User: A tyrosine on a helix of the bacterial lipoprotein LPP20 lies against two helices of my 71-residue minibinder.

Target: MKKLLVVLCTVILLYGCASSPEKGTVSKDGEIDREWVEQGITNNFIFARGMGAADQKLENKTQKMATSRNSAIVNAQYNMLSVIKGVNLEGGITVEKAIETDSVLATSINAAIKGAQVVRSEWTADDGCVIILRLSKKALKEMGLKVVGEK

Starting binder: QFDEIMREFQEIMVNAPNPADAIAQLRALIRRLEEEQEEIRRRRGEPGANVELIIAEILIDGFREVVRQLQ

Predicted structure:
Amino acid sequence: MKKLLVVLCTVILLYGCASSPEKGTVSKDGEIDREWVEQGITNNFIFARGMGAADQKLENKTQKMATSRNSAIVNAQYNMLSVIKGVNLEGGITVEKAIETDSVLATSINAAIKGAQVVRSEWTADDGCVIILRLSKKALKEMGLKVVGEK
Amino acid sequence: QFDEIMREFQEIMVNAPNPADAIAQLRALIRRLEEEQEEIRRRRGEPGANVELIIAEILIDGFREVVRQLQ
């Protein structure tokens, strides 16, 4: 029990050290990637997936990987808005409905999406990139949103 | 249509014959987005306008960063 708890905490610190590695290698934690790689909402987080293709005519591999990653980030941010706007709030409305009359809220959501964490980057053999973007539901609550199922 | 714009972006990245052509096509796409953004601002207060403004800003900022990386 105590040794298992210490090992679990050590593993969490190694993997949960603020962000996922961005060194261009495939994630070794396939279970988490497989189960959370699709877009969706969990108890604590909102996830979006993004894909960016590499231009095969670029000669510089670092430039190919950087541009495909940036393309994937744009795609993930676009997809994340689709997930966020469908979030249910108390009172039977969605975030999309709340935004319609509240431009300050819209600005805050935009900032939250731009600040969302890249928790995985994976390059394909042709230097395309897939990324997973994560946003804490706590960020939505800090904007004053009363998300269904939250305290 | 932002889904169409996102598809056009991906097609530019895959199919452009060289970086200069990709930059030119991306800049044209950004100008279309800036024109749409201005039109959406004129519709502020209408249903959907605030969501569309978020999308337009995400895409414009993202595409500009890709242009910078290609340079």

How does p.Phe9Tyr/p.Gly62Asp affect the thermodynamic favourability of binding?

Model: It is predicted to drop sharply. Every structure and outcome here comes from computation, not measurement. In the binder's first helix, Tyr9 adds a hydrogen bond to target Ser71. In its third, Asp62 presses a charge against the target's nonpolar Val74, which glycine only grazes. That may be the cost, but the swaps come together.

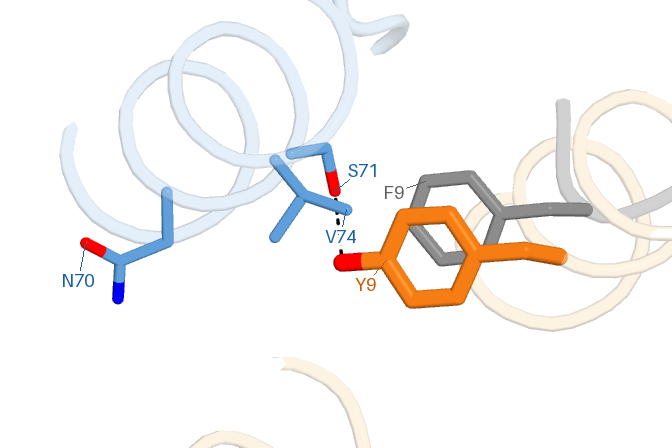
The p.Phe9Tyr swap near target Asn70, Ser71 and Val74, with the old side chain gray, the new orange and target residues blue. Throughout, dashed lines are the polar contacts of just the one model drawn; the description keeps to bonds found in a majority of the models.

User: Would replacing the baseline with p.Asn50Asp improve our hit?

Model: No, a large predicted setback. Binder Asn50, in the third helix, hydrogen-bonds to the backbone of target Ile99. Aspartate still touches Ile99 but loses that bond, probably because it lacks the amide's donor group.

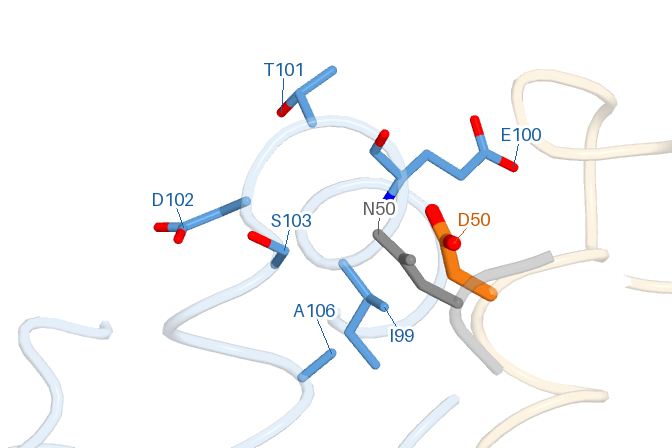
The p.Asn50Asp swap beside target Ile99 through Ser103 and Ala106.

User: If the binder carried p.Val14Ala, would binding get stronger?

Model: Yes, it is predicted to strengthen, and this candidate becomes the baseline. Valine, in the first helix, brushes only target Ala53, while alanine skims the loop from Ala53 to Gln56. Binder Asn15 gains a backbone hydrogen bond to target Lys57, so the smaller side chain may let the loop settle closer.

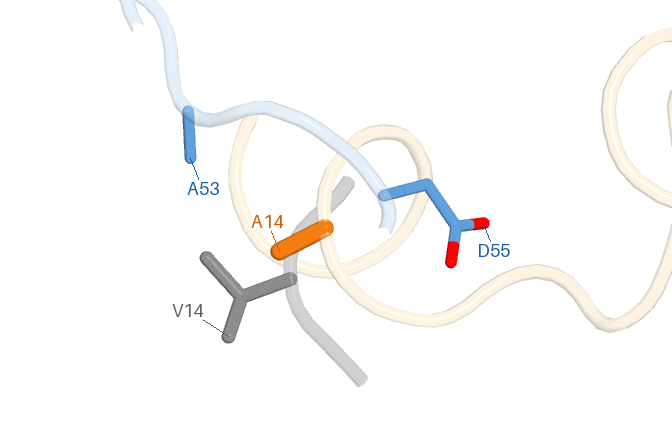
The p.Val14Ala swap near target Ala53 and Asp55.

User: Real talk, is p.Asp3Tyr bad news for binding?

Model: Yes, predicted binding suffers badly. Asp3, early in the binder's first helix, hydrogen-bonds to target Tyr78. The new tyrosine hardly reaches it, and binder Phe2 loses its contact there too. The bulky ring may unsettle this corner.

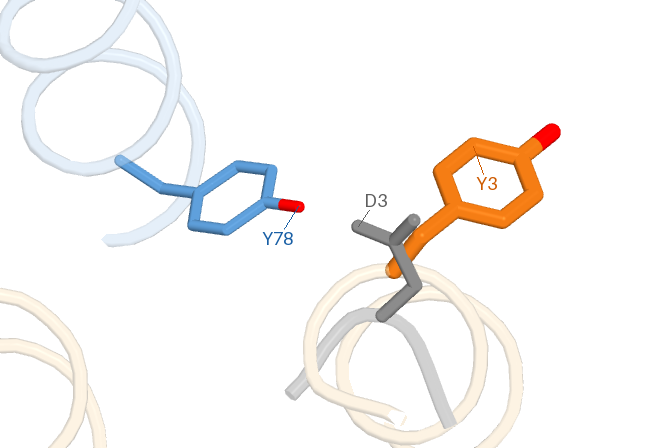
The p.Asp3Tyr swap beside target Tyr78.

User: What does p.Met6Trp/p.Asn15Thr do to the favourability of binding?

Model: It goes down in the prediction. Binder Met6 lies against target Val74, Asn75 and Tyr78, and the stiffer tryptophan loses Tyr78. Threonine at binder position 15 gives up the backbone bond to target Lys57. Either first-helix swap could be responsible.

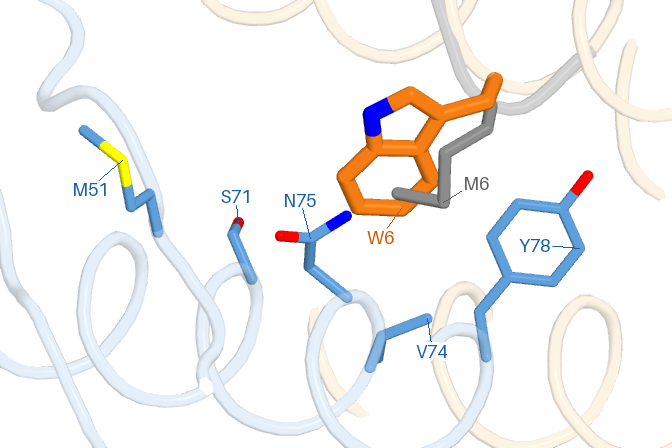
The p.Met6Trp swap among target Met51, Ser71, Val74, Asn75 and Tyr78.

User: Would p.Glu57Phe/p.Leu70Val improve on the baseline?

Model: No, a predicted setback. In the binder's third helix, phenylalanine forfeits Glu57's hydrogen bond to target Asn110 and salt bridge with Lys114. The shorter Val70 loses leucine's contact with target Thr67, though its backbone bonds to Gln63. The blame cannot be divided.

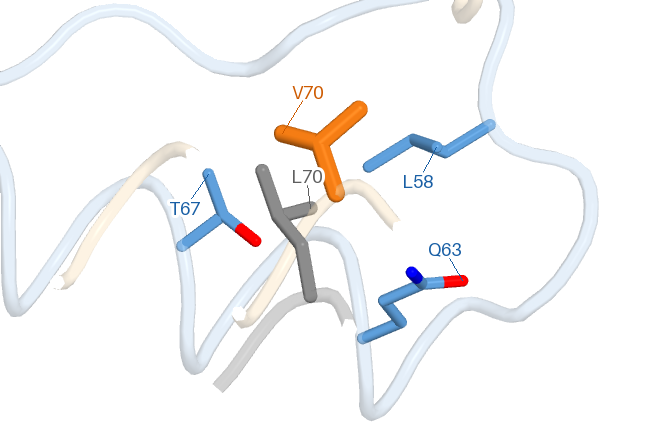
The p.Leu70Val swap near target Leu58, Gln63 and Thr67.

User: Would binding strengthen with p.Gly62Trp?

Model: No, it is predicted to weaken greatly, and the model cannot place this candidate reliably, so its contacts are uncertain. Binder Gly62 sits close to target Val74. Since the Asp62 candidate also fares poorly, there may be little room for a side chain.

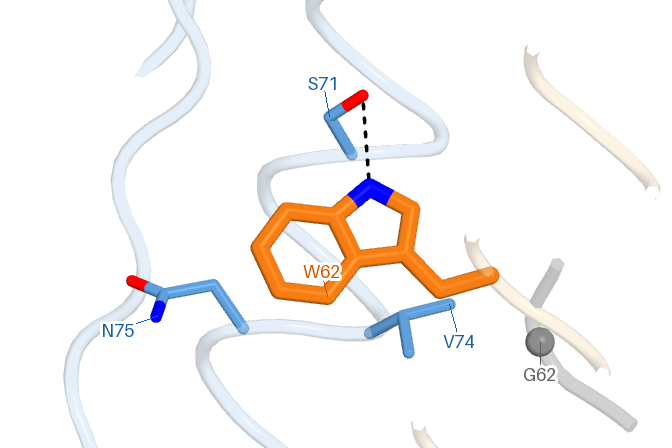
The p.Gly62Trp swap near target Ser71, Val74 and Asn75.

User: Is p.Phe2His/p.Leu59Ala bad news?

Model: No, the predicted news is neutral. Both binder positions face target Tyr78. Histidine keeps a ring against it, while alanine nearly loses leucine's contact. Binder Asp3 loses its bonds to Tyr78, but Ile55 gains one through the backbone, perhaps compensating.

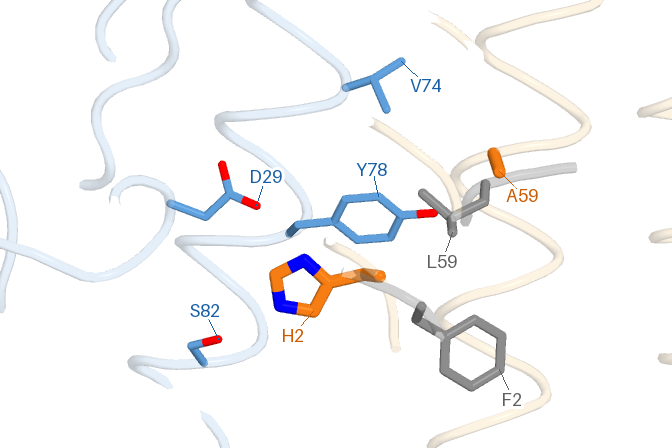
The p.Phe2His/p.Leu59Ala swaps with target Asp29, Val74, Tyr78 and Ser82.

User: How does p.Pro17Ala affect favourability?

Model: It is essentially unaffected in the model. In the loop after the binder's first helix, proline and alanine both just brush target Asp55 and Lys57, so the ring seems dispensable.

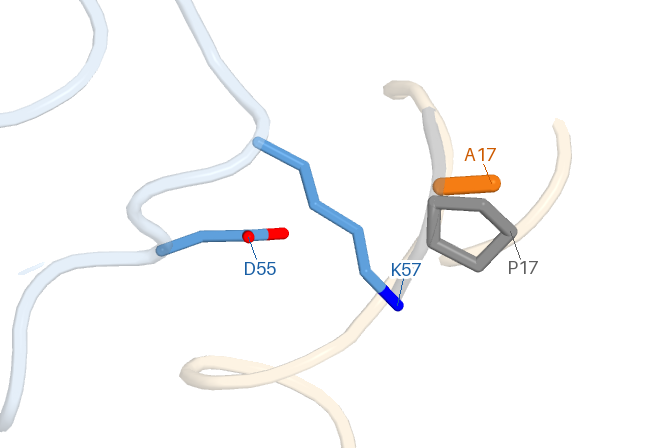
The p.Pro17Ala swap near target Asp55 and Lys57.

User: Would trading the baseline for p.Asp3Glu help?

Model: No, it is a predicted lateral change. The longer glutamate loses the hydrogen bonds to target Tyr78, while binder Met13 gains a backbone bond to target Asp55. Losing those bonds therefore seems insufficient to explain the Tyr3 result, where bulk or lost charge may matter more.

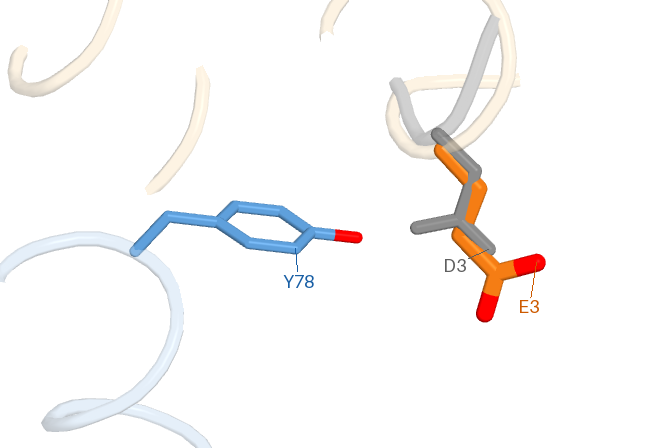
The p.Asp3Glu swap beside target Tyr78.

User: If the binder carried p.Glu57Lys, would it hold more tightly?

Model: No, predicted binding stays about the same. Lysine still rests against target Asn110 but loses the hydrogen bond and the Lys114 salt bridge. New contacts from binder Gln10 and Met13 to target Ser71 may offset that. This salt bridge looks optional.

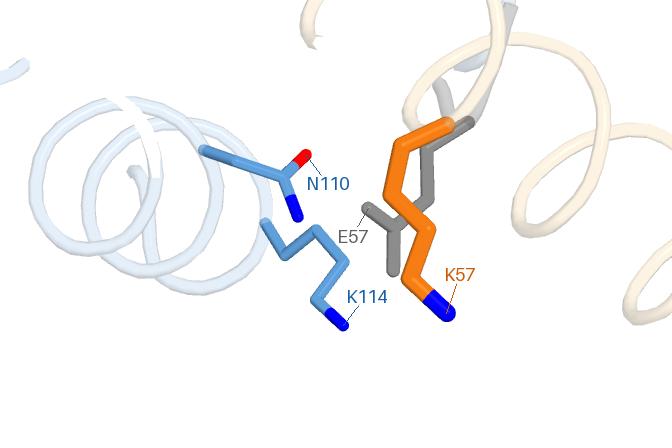
The p.Glu57Lys swap near target Asn110 and Lys114.

User: Does p.Ile54Val/p.Val66Asn spell trouble?

Model: No, good news: predicted binding rises, and this candidate becomes the baseline, keeping Ala14. In the binder's third helix, Val54 retains target Leu81, Ala106 and Asn110 but loses Ile99 and Ile109. Where Val66 merely rests against target Asn70, Asn66 hydrogen-bonds to both Asn70 and Ser71. An amide plausibly suits that polar patch, though this pair alone cannot assign credit.

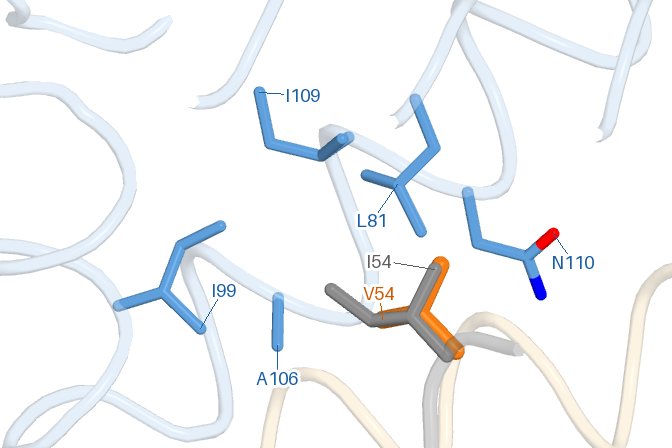
The p.Ile54Val swap among target Leu81, Ile99, Ala106, Ile109 and Asn110.

User: What happens to favourability with p.Gln10Leu?

Model: The prediction hardly moves. Binder Gln10 hydrogen-bonds to the backbone of target Met51. Leucine cannot, and only grazes Met51, Ser71 and Asn75, so that bond apparently contributes little.

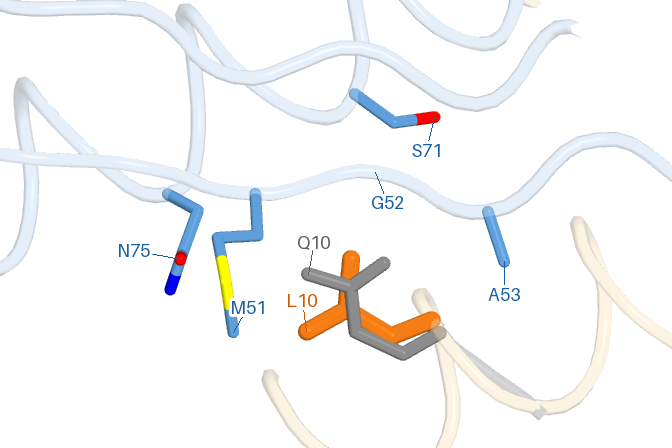
The p.Gln10Leu swap near target Met51, Gly52, Ala53, Ser71 and Asn75.

User: Would p.Pro19Gly/p.Leu70Ala be an upgrade on the baseline?

Model: No, a predicted setback. Glycine, in the binder's second helix, loses proline's contact with target Leu58. Ala70 keeps the backbone bond to target Gln63 but loses leucine's packing against Gln63 and Thr67. Both swaps remove nonpolar surface, and either could matter.

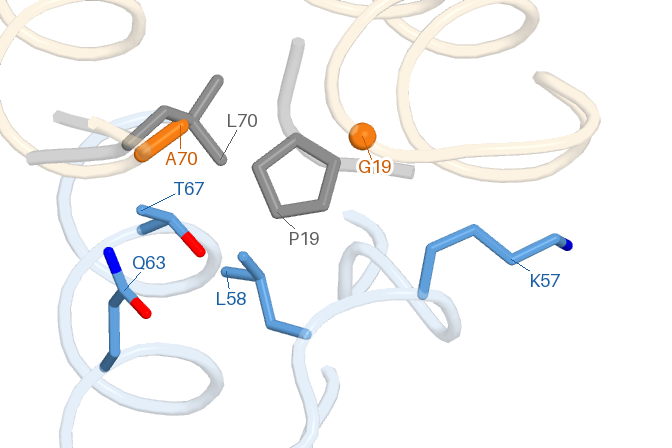
The p.Pro19Gly/p.Leu70Ala swaps with target Lys57, Leu58, Gln63 and Thr67.

User: Would binding get stronger with p.Asn66Ser?

Model: No, it is expected to stay about level. Serine keeps the hydrogen bond to target Asn70 and drops the one to Ser71, suggesting that a small polar group reaching Asn70 is enough.

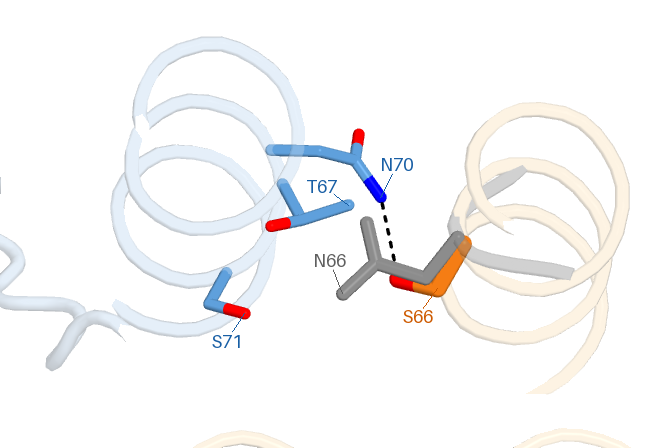
The p.Asn66Ser swap near target Thr67, Asn70 and Ser71.

User: Real talk, does p.Val54Ile hurt?

Model: No, it is neutral in the prediction. The restored isoleucine meets the same target residues as valine: Leu81, Ala106 and Asn110. This suggests that the earlier paired gain comes mainly from binder Asn66.

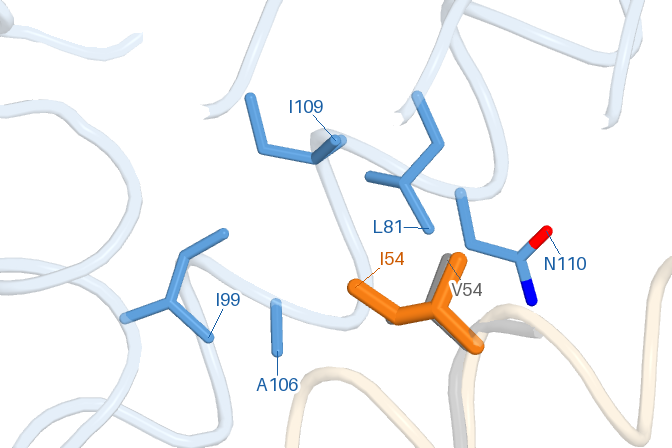
The p.Val54Ile swap among target Leu81, Ile99, Ala106, Ile109 and Asn110.

User: Which design comes out best?

Model: The baseline carrying p.Val14Ala/p.Ile54Val/p.Val66Asn. Its predicted binding is far better than the start's, with a confidently modelled interface.

Final binder: QFDEIMREFQEIMANAPNPADAIAQLRALIRRLEEEQEEIRRRRGEPGANVELVIAEILIDGFRENVRQLQ

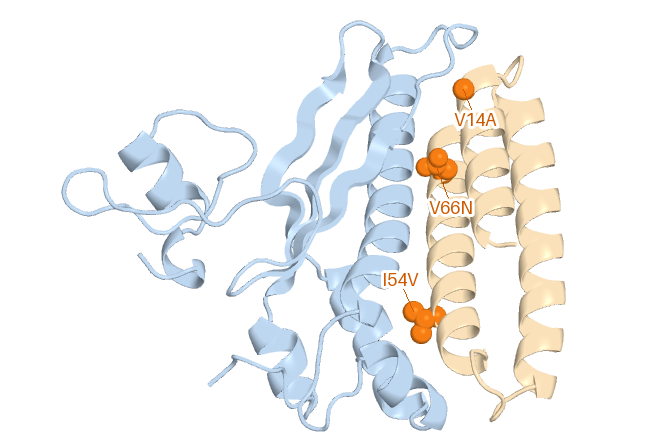
The final complex, with the target pale blue, the binder pale orange and side chains that differ from the start as orange spheres.

User: So what does this target want from a binder?

Model: The predictions favor nonpolar contact around target Val74, Tyr78 and Leu81, supplied by binder Met6, Ile55, Phe63 and either valine or isoleucine at 54. Around that core, they favor asparagine at binder position 50 for the target's Ile99 backbone, asparagine or serine at 66 for target Asn70, and a small residue at 14 beside the target's loop. Glycine is the safest choice at 62, and either acidic residue serves at 3. Binder positions 10 and 17 tolerate the swaps tried, as does 57 with lysine.

They disfavor aspartate at binder position 50, tyrosine at 3 and tryptophan at 62. With less certainty, because the evidence comes from paired swaps, they also disfavor aspartate at 62, tryptophan at 6, and trimming Pro19 or Leu70.